Reading an antibody interface on an acyl carrier protein

The binder covers a largely helical surface of an acyl carrier protein from Pseudomonadota. One helix runs through the site, mixing hydrophobic side chains with acids and an arginine. The loop that follows it and part of a helix near the N terminus complete the patch. The binder is an antibody Fv.

Target sequence: MEFDKNAIKEICLRVIEMEEDEIGMDEEFRSFSHIDSLKALDLMTEIERHFQIKLPEKILREFETINGVIAAVERHVSAETMVS

Starting design: VH: DVQLQESGPSLVKPSQTLSLTCSVTGDSISSDGWSWIRKFPGNRLEYMGYVSAFGIAYYNPSLKSRISITRDTSKNQYYLDLNSVTTEDTATYYCANSRLDYWGQGTLVTVSA VL: DIVLTQSPATLSVTPGNSVSLSCRASQSIDKRLHWYQQKSHESPRLLIKYADILESGIPSRFSGSGSGTDFTLSINSVETEDFGMYFCQQSYGPDYTFGGGTKLEIK

In silico complex, binder last:
Amino acid sequence: MEFDKNAIKEICLRVIEMEEDEIGMDEEFRSFSHIDSLKALDLMTEIERHFQIKLPEKILREFETINGVIAAVERHVSAETMVS
Amino acid sequence: DVQLQESGPSLVKPSQTLSLTCSVTGDSISSDGWSWIRKFPGNRLEYMGYVSAFGIAYYNPSLKSRISITRDTSKNQYYLDLNSVTTEDTATYYCANSRLDYWGQGTLVTVSA
Amino acid sequence: DIVLTQSPATLSVTPGNSVSLSCRASQSIDKRLHWYQQKSHESPRLLIKYADILESGIPSRFSGSGSGTDFTLSINSVETEDFGMYFCQQSYGPDYTFGGGTKLEIK
């Protein structure tokens, strides 16, 4: 299965309500005052629905940048595959 | 700002396909996912499924063989098709966004011979 | 299949008094529990997200608490406009489910 990093990027941009040229892939979400903890919860939910997976709430600690989200989700998906 | 409005028949005969439209205004349907929920007589709510911002559908397993949720981004509408209905499908049908914070007004669909 | 059990089925209250409504999940769902109000002839209205986050535009007399399996919606000093149905809903997995509802009515 090819892991769709671009889908995660697009989900991030849509949930945080920003265009691609308004935020860098490693730019911290907390530097933008309109991005709050509710958007982080919504982001987790949207990713869960896209990949049809469950993410632990603790993963939110890693949702600091778009690349951080991609890496955290990729790690979680890899761990679930190894268990099954 | 986002508004949803259901439209479609109020009466459908058994074995037919129930087809509903949700018209969305105030935002593009490409910017969110969009759900169908129904409320049976007796106040029981059932989540039917959704179509994602990418056009990918997810269906409640209890309905999976009979349900289709699709969208038309050029019309800013999304659709419910429920095949082979019975009287047990009589309900008020709601469209809503993926997070369920915007809901349409609901439309009562009665399935009766 | 995650079952949400709401209690009581009906709760009678005099305006001005405070109430708590219960929602219990058949398994842990972390804080992925949301509360809705539905008045007669209206669509559901989101009140509380993720167990304890108040939706924008909802009066502060509403609050939520809980995590895991036991969740509570509290209404401080009930007003006449608050009577109606209340539903909990879980988003722990893709198969969203709703509780059976609690009817809040005037005593």
């Amino acid at each position: 299965m090819e892991f769709d990093k671009n889908a995660i990027k697009e989900i991030c941009l849509r949930v945080i309500e920003m265009e691609e040229d308004e935020i860098g892939m490693d730019e911290e979400f907390r530097s933008f005052s309109h991005i709050d903890s509710l958007k982080a919860l919504d982001l987790m939910t949207e990713i869960e629905r896209h990949f049809q997976i469950k993410l632990p709430e603790k993963i939110l600690r890693e949702f600091e940048t778009i690349n951080g989200v991609i890496a955290a989700v990729e790690r979680h998906v890899s761990a679930e595959t190894m268990v099954s | 700002d986002v508004q949803l409005q259901e439209s479609g028949p109020s009466l459908v005969k058994p074995s037919q396909t129930l087809s509903l439209t949700c018209s969305v205004t105030g935002d593009s349907i490409s910017s969110d996912g969009w759900s169908w929920i129904r409320k049976f007589p007796g106040n029981r709510l059932e989540y039917m499924g959704y179509v994602s911002a990418f056009g990918i559908a997810y269906y409640n397993p209890s309905l999976k063989s009979r349900i289709s949720i699709t969208r038309d981004t050029s019309k800013n509408q999304y659709y419910l098709d429920l095949n082979s209905v019975t009287t047990e499908d009589t309900a008020t049908y709601y469209c809503a966004n993926s997070r369920l914070d915007y809901w349409g007004q609901g439309t009562l669909v009665t399935v009766s011979a | 299949d995650i079952v949400l059990t709401q209690s009581p089925a009906t709760l009678s209250v005099t305006p001005g008094n405070s109430v708590s409504l219960s929602c219990r999940a058949s398994q842990s769902i972390d804080k992925r529990l949301h509360w809705y109000q539905q008045k007669s002839h209206e669509s559901p209205r989101l009140l509380i997200k993720y167990a304890d986050i108040l939706e924008s535009g909802i009066p502060s007399r509403f609050s939520g608490s809980g995590s895991g399996t036991d969740f509570t919606l509290s209404i401080n000093s009930v007003e006449t406009e608050d009577f109606g149905m209340y539903f909990c809903q879980q988003s722990y997995g893709p198969d969203y489910t709703f509780g059976g509802g609690t009817k809040l009515e005037i005593k």

Numbering is sequential along each chain. Binder residues carry VH or VL, and residues without a prefix belong to the target. Every structure and outcome here comes from computation, with no assay behind it.

At the start, VH F54 lies against A7, E10, I11 and H50, while tyrosines from both chains gather around R49. VL Y50 sits on the central helix, and VL R32 pairs with E48. Each candidate is made from the running best and compared with it.

For VH Y58→H/VL Y96→E, the predicted binding outcome is a large loss. Originally VH Y58 in CDR-H2 packs on Q52, and VL Y96 in CDR-L3 packs on R49. A glutamate might seem a natural partner for that arginine, but the model cannot place this variant with confidence. Lost aromatic surface is a plausible cause, though neither edit can be blamed separately.

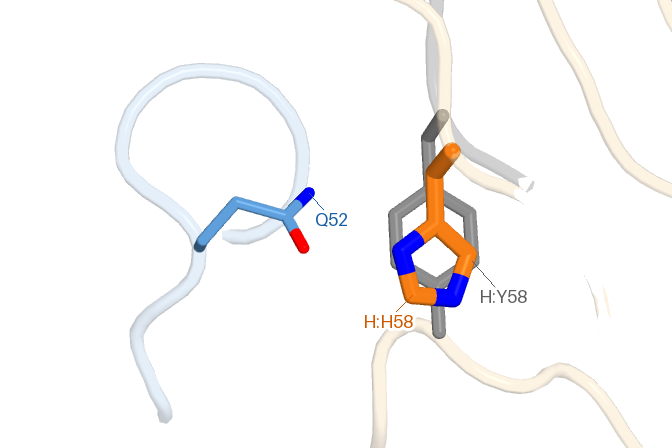
VH Y58→H near Q52, overlaid on the earlier pose, with the old side chain gray, the new one orange and target residues blue. Only one of the repeated predictions is pictured each time, with dashes for its possible hydrogen bonds; the text follows the consensus of the predictions, so the two can differ.

The modelled effect of VL Y50→L on binding is strongly unfavorable. This CDR-L2 tyrosine packs on L38 and L41 and hydrogen bonds to D42, T45 and the L41 backbone. With leucine, no reliable pose emerges. Leucine is hydrophobic but has neither ring nor hydroxyl, which suggests that this partly polar stretch of helix needs more than a greasy contact.

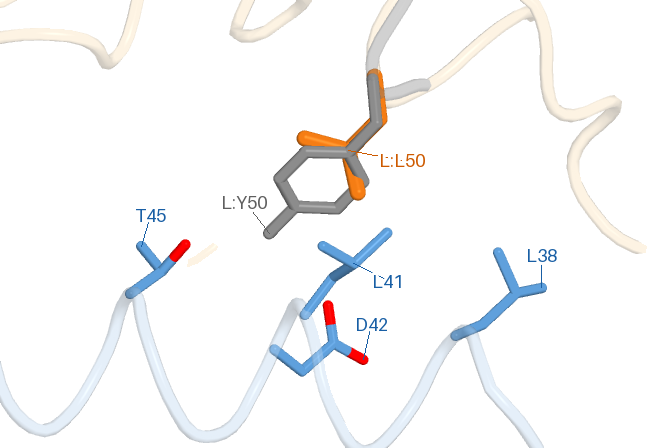
VL Y50→L beside L38, L41, D42 and T45.

VL Y96→W, compared with the running best, is predicted to enhance affinity. Both residues pack on R49, so the partner is unchanged. The larger indole probably offers a better face to the arginine, whose flat, positively charged end stacks well on aromatic rings. The edit is carried forward.

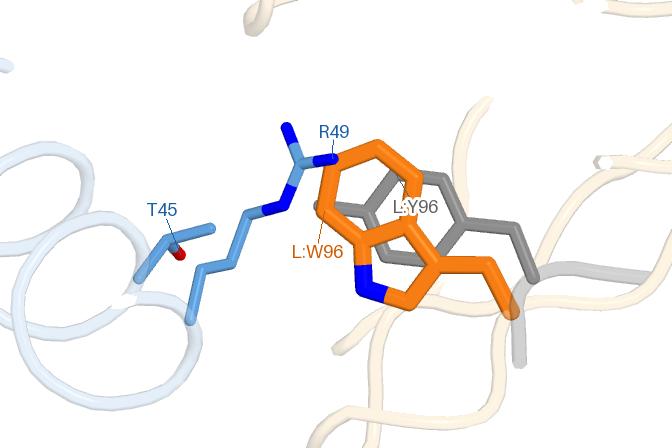
VL Y96→W with T45 and R49.

The VH Y50→H variant's predicted engagement with the target fades. The CDR-H2 tyrosine packs on R49 and hydrogen bonds to its backbone. Histidine still packs there but bonds to the side chain instead, and VH S35 also gains a hydrogen bond to R49. These new bonds apparently do not make up for the larger ring and its reach to the backbone.

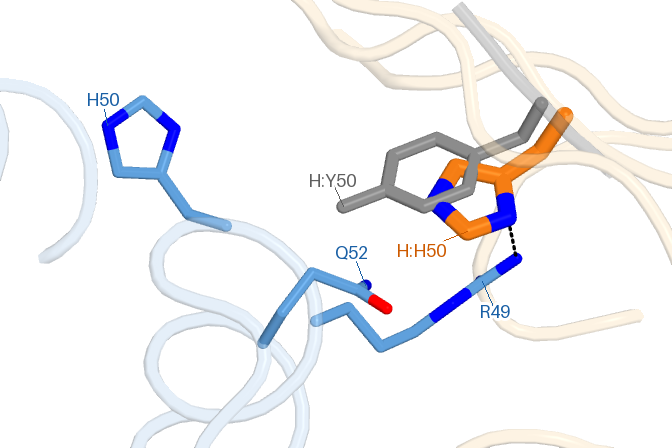
VH Y50→H among the target's R49, H50 and Q52.

For VH Y50→E/VL Y50→V, the computed binding outcome is a loss. The glutamate trades the backbone hydrogen bond for a salt bridge with R49. The valine keeps contact with L38 and L41 but gives up the tyrosine's hydrogen bonds. Nearby, D42 loses its salt bridge with VL K49 and gains one with VH R99. The attractive new charge pairs do not rescue this combination.

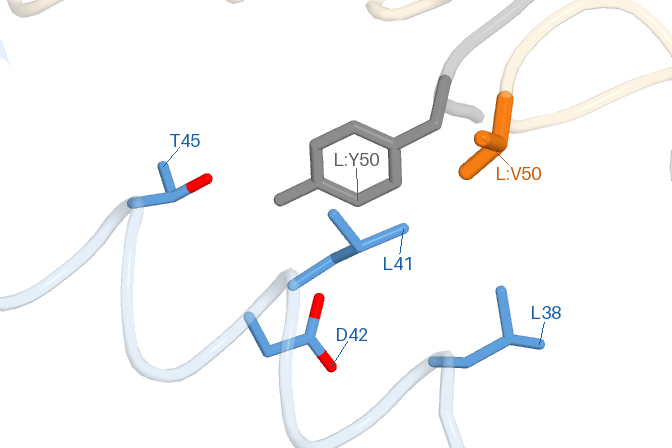
VL Y50→V facing L38, L41, D42 and T45.

The prediction for VH S31→Q/VL K31→S rates its effect on binding as favorable. In CDR-H1, the serine's backbone hydrogen bond to R14 gives way to a glancing contact from glutamine. In CDR-L1, the lysine has no steady partner, and its replacement only brushes E57. These contacts do not explain the improvement. Both edits join the running best.

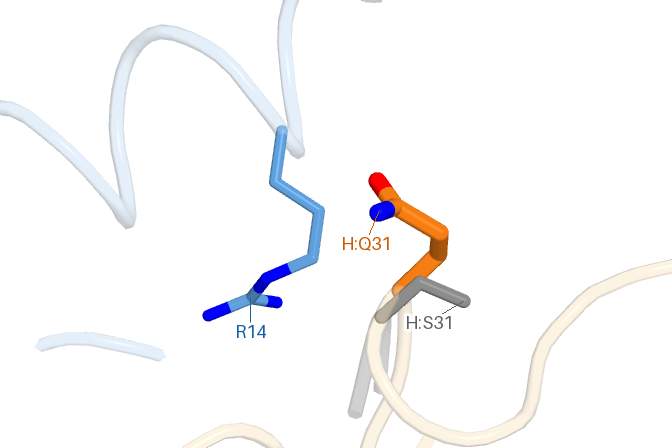
VH S31→Q next to R14.

VL Y92→L is predicted to raise affinity over the running best. Either side chain in this CDR-L3 position packs on K54, but the surroundings change. VL G93 gains a backbone hydrogen bond to E48, VL P94 packs on Q52, and VL W96 reaches T45. VL R32 is no longer close to the like charge of K54, while some CDR-L2 packing on L38 and D42 is lost. The smaller leucine may let CDR-L3 settle closer to the target, and it is kept.

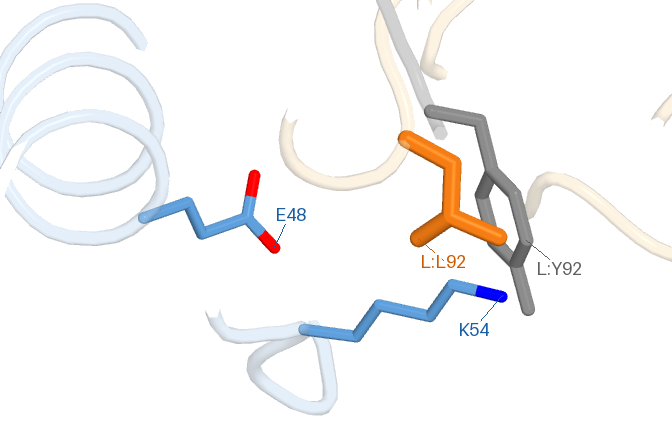
VL Y92→L with E48 and K54.

With VL D30→N/VL G93→S, modelled engagement with the target falls sharply. Asparagine removes a like-charge pairing with E57 and still packs on it. However, the serine lacks the glycine's backbone bond to E48, VL P94 leaves Q52, and VL S31 loses the hydrogen bonds it has by now formed with E57. Glycine may allow a loop shape that serine disfavors, although the paired edits leave that unproven.

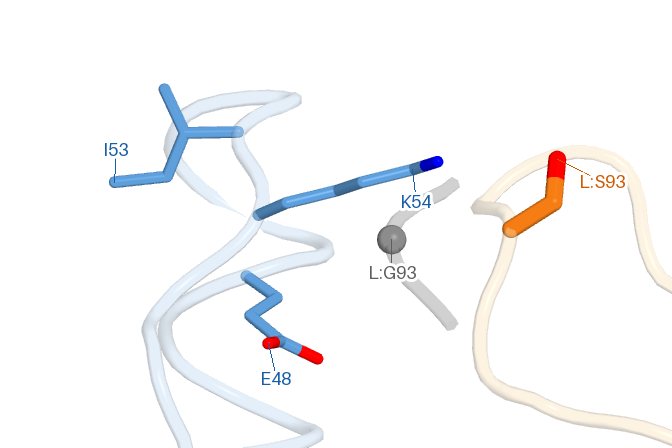
VL G93→S near E48, I53 and K54.

For VH R99→H/VL D30→E, the predicted binding outcome is a gain. In CDR-H3, the arginine's salt bridge with D42 is replaced by histidine packing on D42, T45 and E46, with a hydrogen bond to E46. In CDR-L1, the longer glutamate remains near the negative charge of E57 but reaches its backbone with a hydrogen bond. VL R32 also comes to pack on E57. Closer fit seems to outweigh simple charge matching, though the credit cannot be divided. Both edits are carried forward.

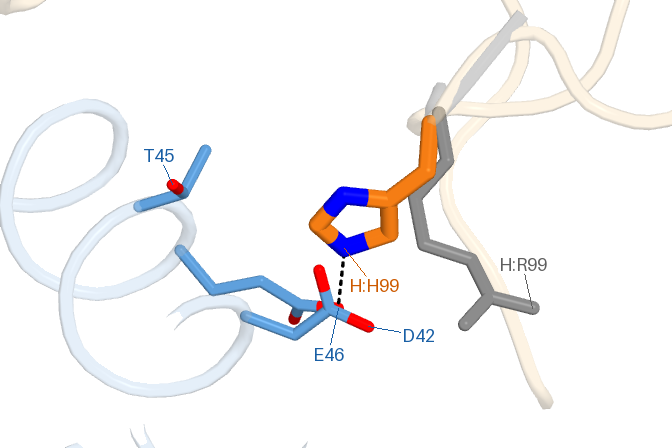
VH R99→H against D42, T45 and E46.

The computed effect of VH F54→W/VL L92→Y on binding is unfavorable. Phenylalanine in CDR-H2 spans A7, E10, I11 and H50. Tryptophan adds a hydrogen bond to E10 but packs only on E10 and I11, and VH Y58 loses its bond to the H50 backbone. Restoring the VL tyrosine preserves contact with K54, while the VL G93 bond to E48 disappears. Since the opposite edit helped earlier, this reversion could account for the loss without the tryptophan.

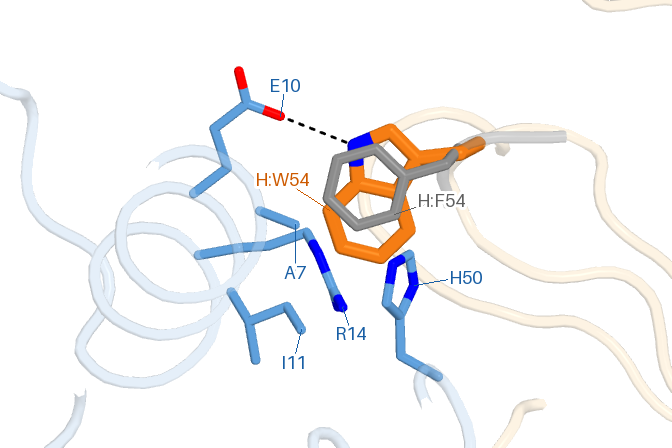
VH F54→W among A7, E10, I11, R14 and H50.

VL S31→T/VL I53→H is predicted to preserve affinity. Threonine retains the serine's hydrogen bonding to E57 and adds some packing, as suits another small hydroxyl side chain. In CDR-L2, the isoleucine only grazes L38 and L41, whereas histidine packs on L38 as VL K49 lets go of it. One contact may simply stand in for another. The running best is unchanged.

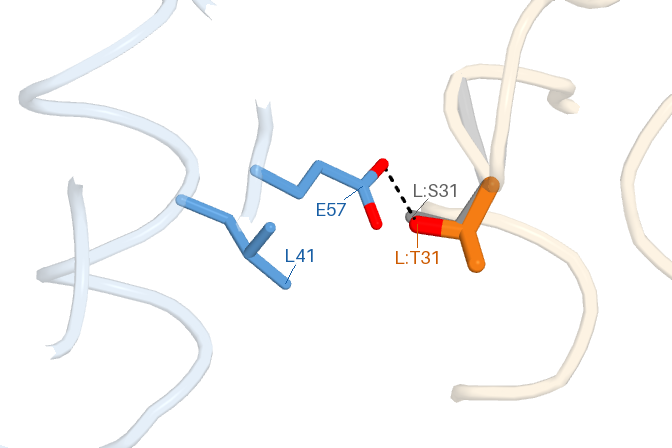
VL S31→T with L41 and E57.

The VH Y50→E/VL Y50→F variant's engagement with the target is expected to weaken. Glutamate again forms a salt bridge with R49. Phenylalanine keeps a ring on L38 and L41 but loses the bonds to D42, T45 and the L41 backbone, and VH H99 slips off T45. This points to a role for the VL tyrosine's hydroxyl, although the VH edit may share responsibility.

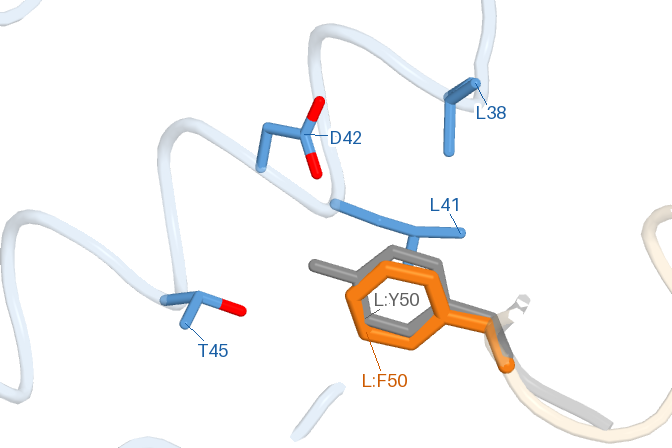
VL Y50→F beside L38, L41, D42 and T45.

For VH Y50→Q/VL K49→W, the modelled binding outcome is a heavy loss. The VH tyrosine packs on R49, but the glutamine ends up skimming E57. The VL framework lysine packs on L38, but the tryptophan lands on Q52, I53 and K54. Such distant new partners indicate that the whole binder has shifted, perhaps through added bulk, weaker support for R49, or both.

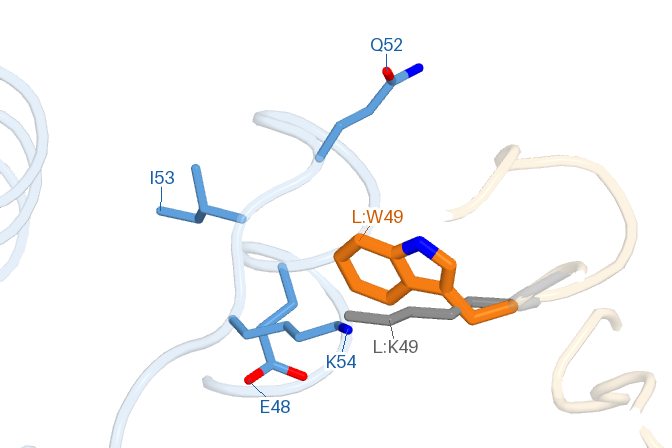
VL K49→W with E48, Q52, I53 and K54, the earlier binder overlaid on the new pose.

The prediction for VH D32→N/VL Y50→V puts its effect on binding as strongly unfavorable. Asparagine relieves a like-charge approach between CDR-H1 and E46 but finds no steady partner. Of the VL tyrosine's contacts, valine retains only packing on L41. Across the interface, VH Y47, VH F54 and VH Y58 also lose contacts. The result fits the earlier replacements of VL Y50 and leaves the value of neutralizing VH D32 unknown.

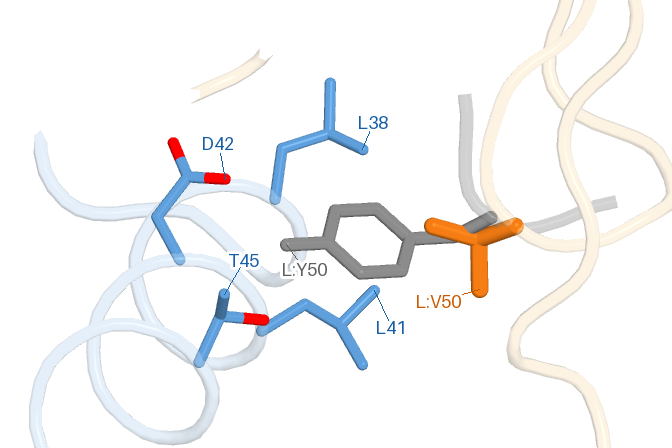
VL Y50→V near L38, L41, D42 and T45.

VL I53→V is predicted to leave affinity about level with the running best. The shorter valine packs on L38, where isoleucine makes only light contact with L38 and L41. Together with the histidine variant, this suggests a tolerant position at the rim. The edit is not kept.

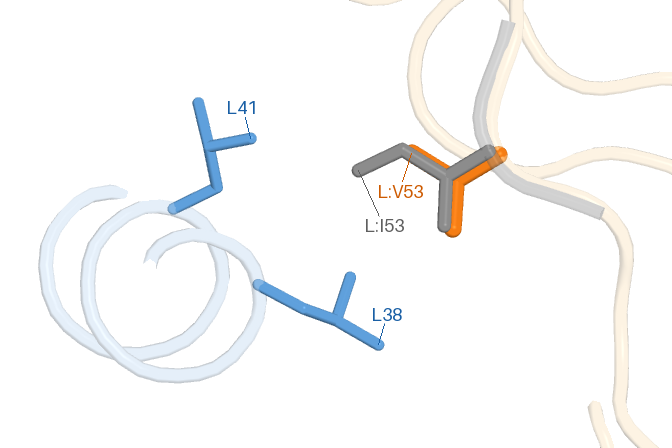
VL I53→V next to L38 and L41.

With VL S31→K/VL R32→N, predicted engagement with the target drops steeply. The serine hydrogen bonds to E57. The arginine packs on M44 and E57, forms salt bridges with E48 and E57, and bonds to the L55 backbone. The variant has no dependable pose. Earlier designs bind in the model with VL K31, so the likelier cause is the loss of arginine, whose reach and charge asparagine cannot supply.

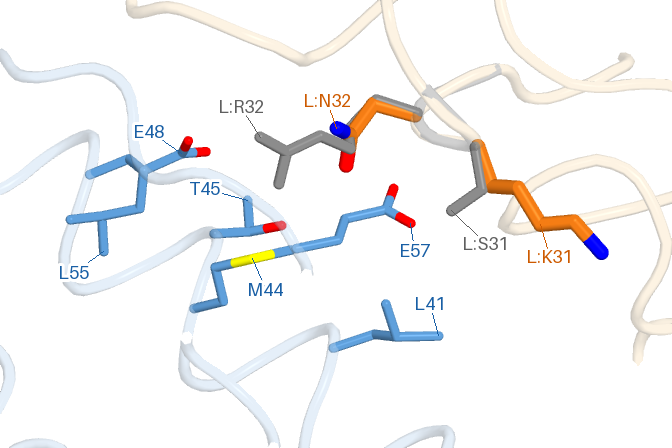
VL S31→K/VL R32→N overlaid on the earlier pose, with L41, M44, T45, E48, L55 and E57.

For VL K49→A, the computed binding outcome is a wash. The lysine packs on L38, and alanine scarcely reaches it. That framework contact appears to contribute little, and the running best stands.

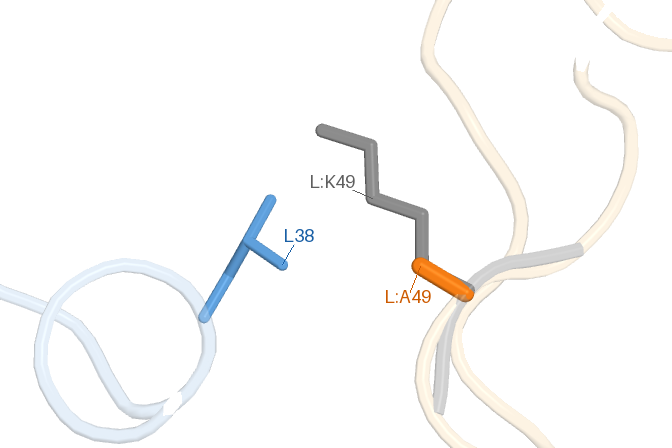
VL K49→A near L38.

The best design overall carries VH S31→Q/VH R99→H and VL D30→E/VL K31→S/VL Y92→L/VL Y96→W. It has a confidently modelled interface and is predicted to bind far better than the start.

Final design: VH: DVQLQESGPSLVKPSQTLSLTCSVTGDSISQDGWSWIRKFPGNRLEYMGYVSAFGIAYYNPSLKSRISITRDTSKNQYYLDLNSVTTEDTATYYCANSHLDYWGQGTLVTVSA VL: DIVLTQSPATLSVTPGNSVSLSCRASQSIESRLHWYQQKSHESPRLLIKYADILESGIPSRFSGSGSGTDFTLSINSVETEDFGMYFCQQSLGPDWTFGGGTKLEIK

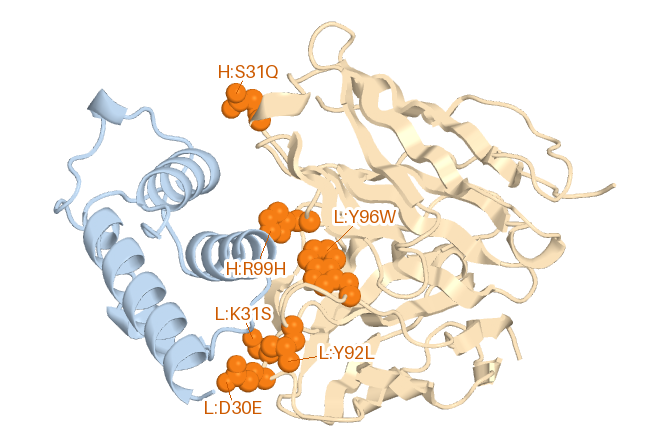
The final complex, with the target pale blue, the binder pale orange and the side chains that differ from the start as orange spheres.

The predictions favor a binder that surrounds R49 with aromatic rings, particularly VH Y50 and VL W96. Along the central helix they favor tyrosine at VL 50, with a ring for L38 and L41 and a hydroxyl for the polar groups beside them. A long, positive side chain at VL 32 appears to suit E48 and E57, while leucine at VL 92 covers K54 and glycine at VL 93 bonds to E48. Histidine at VH 99 and glutamate at VL 30 are favored as a pair. VH F54 and VH Y58 hold the far side of the site, though neither is tested alone.

There is room to vary VL 53, to use threonine at VL 31 and to shorten VL 49. The predictions argue against replacing either chain's Y50, and against combinations that remove VL R32 or VL G93, put tryptophan at VL 49, or trade the rings around R49 for acids.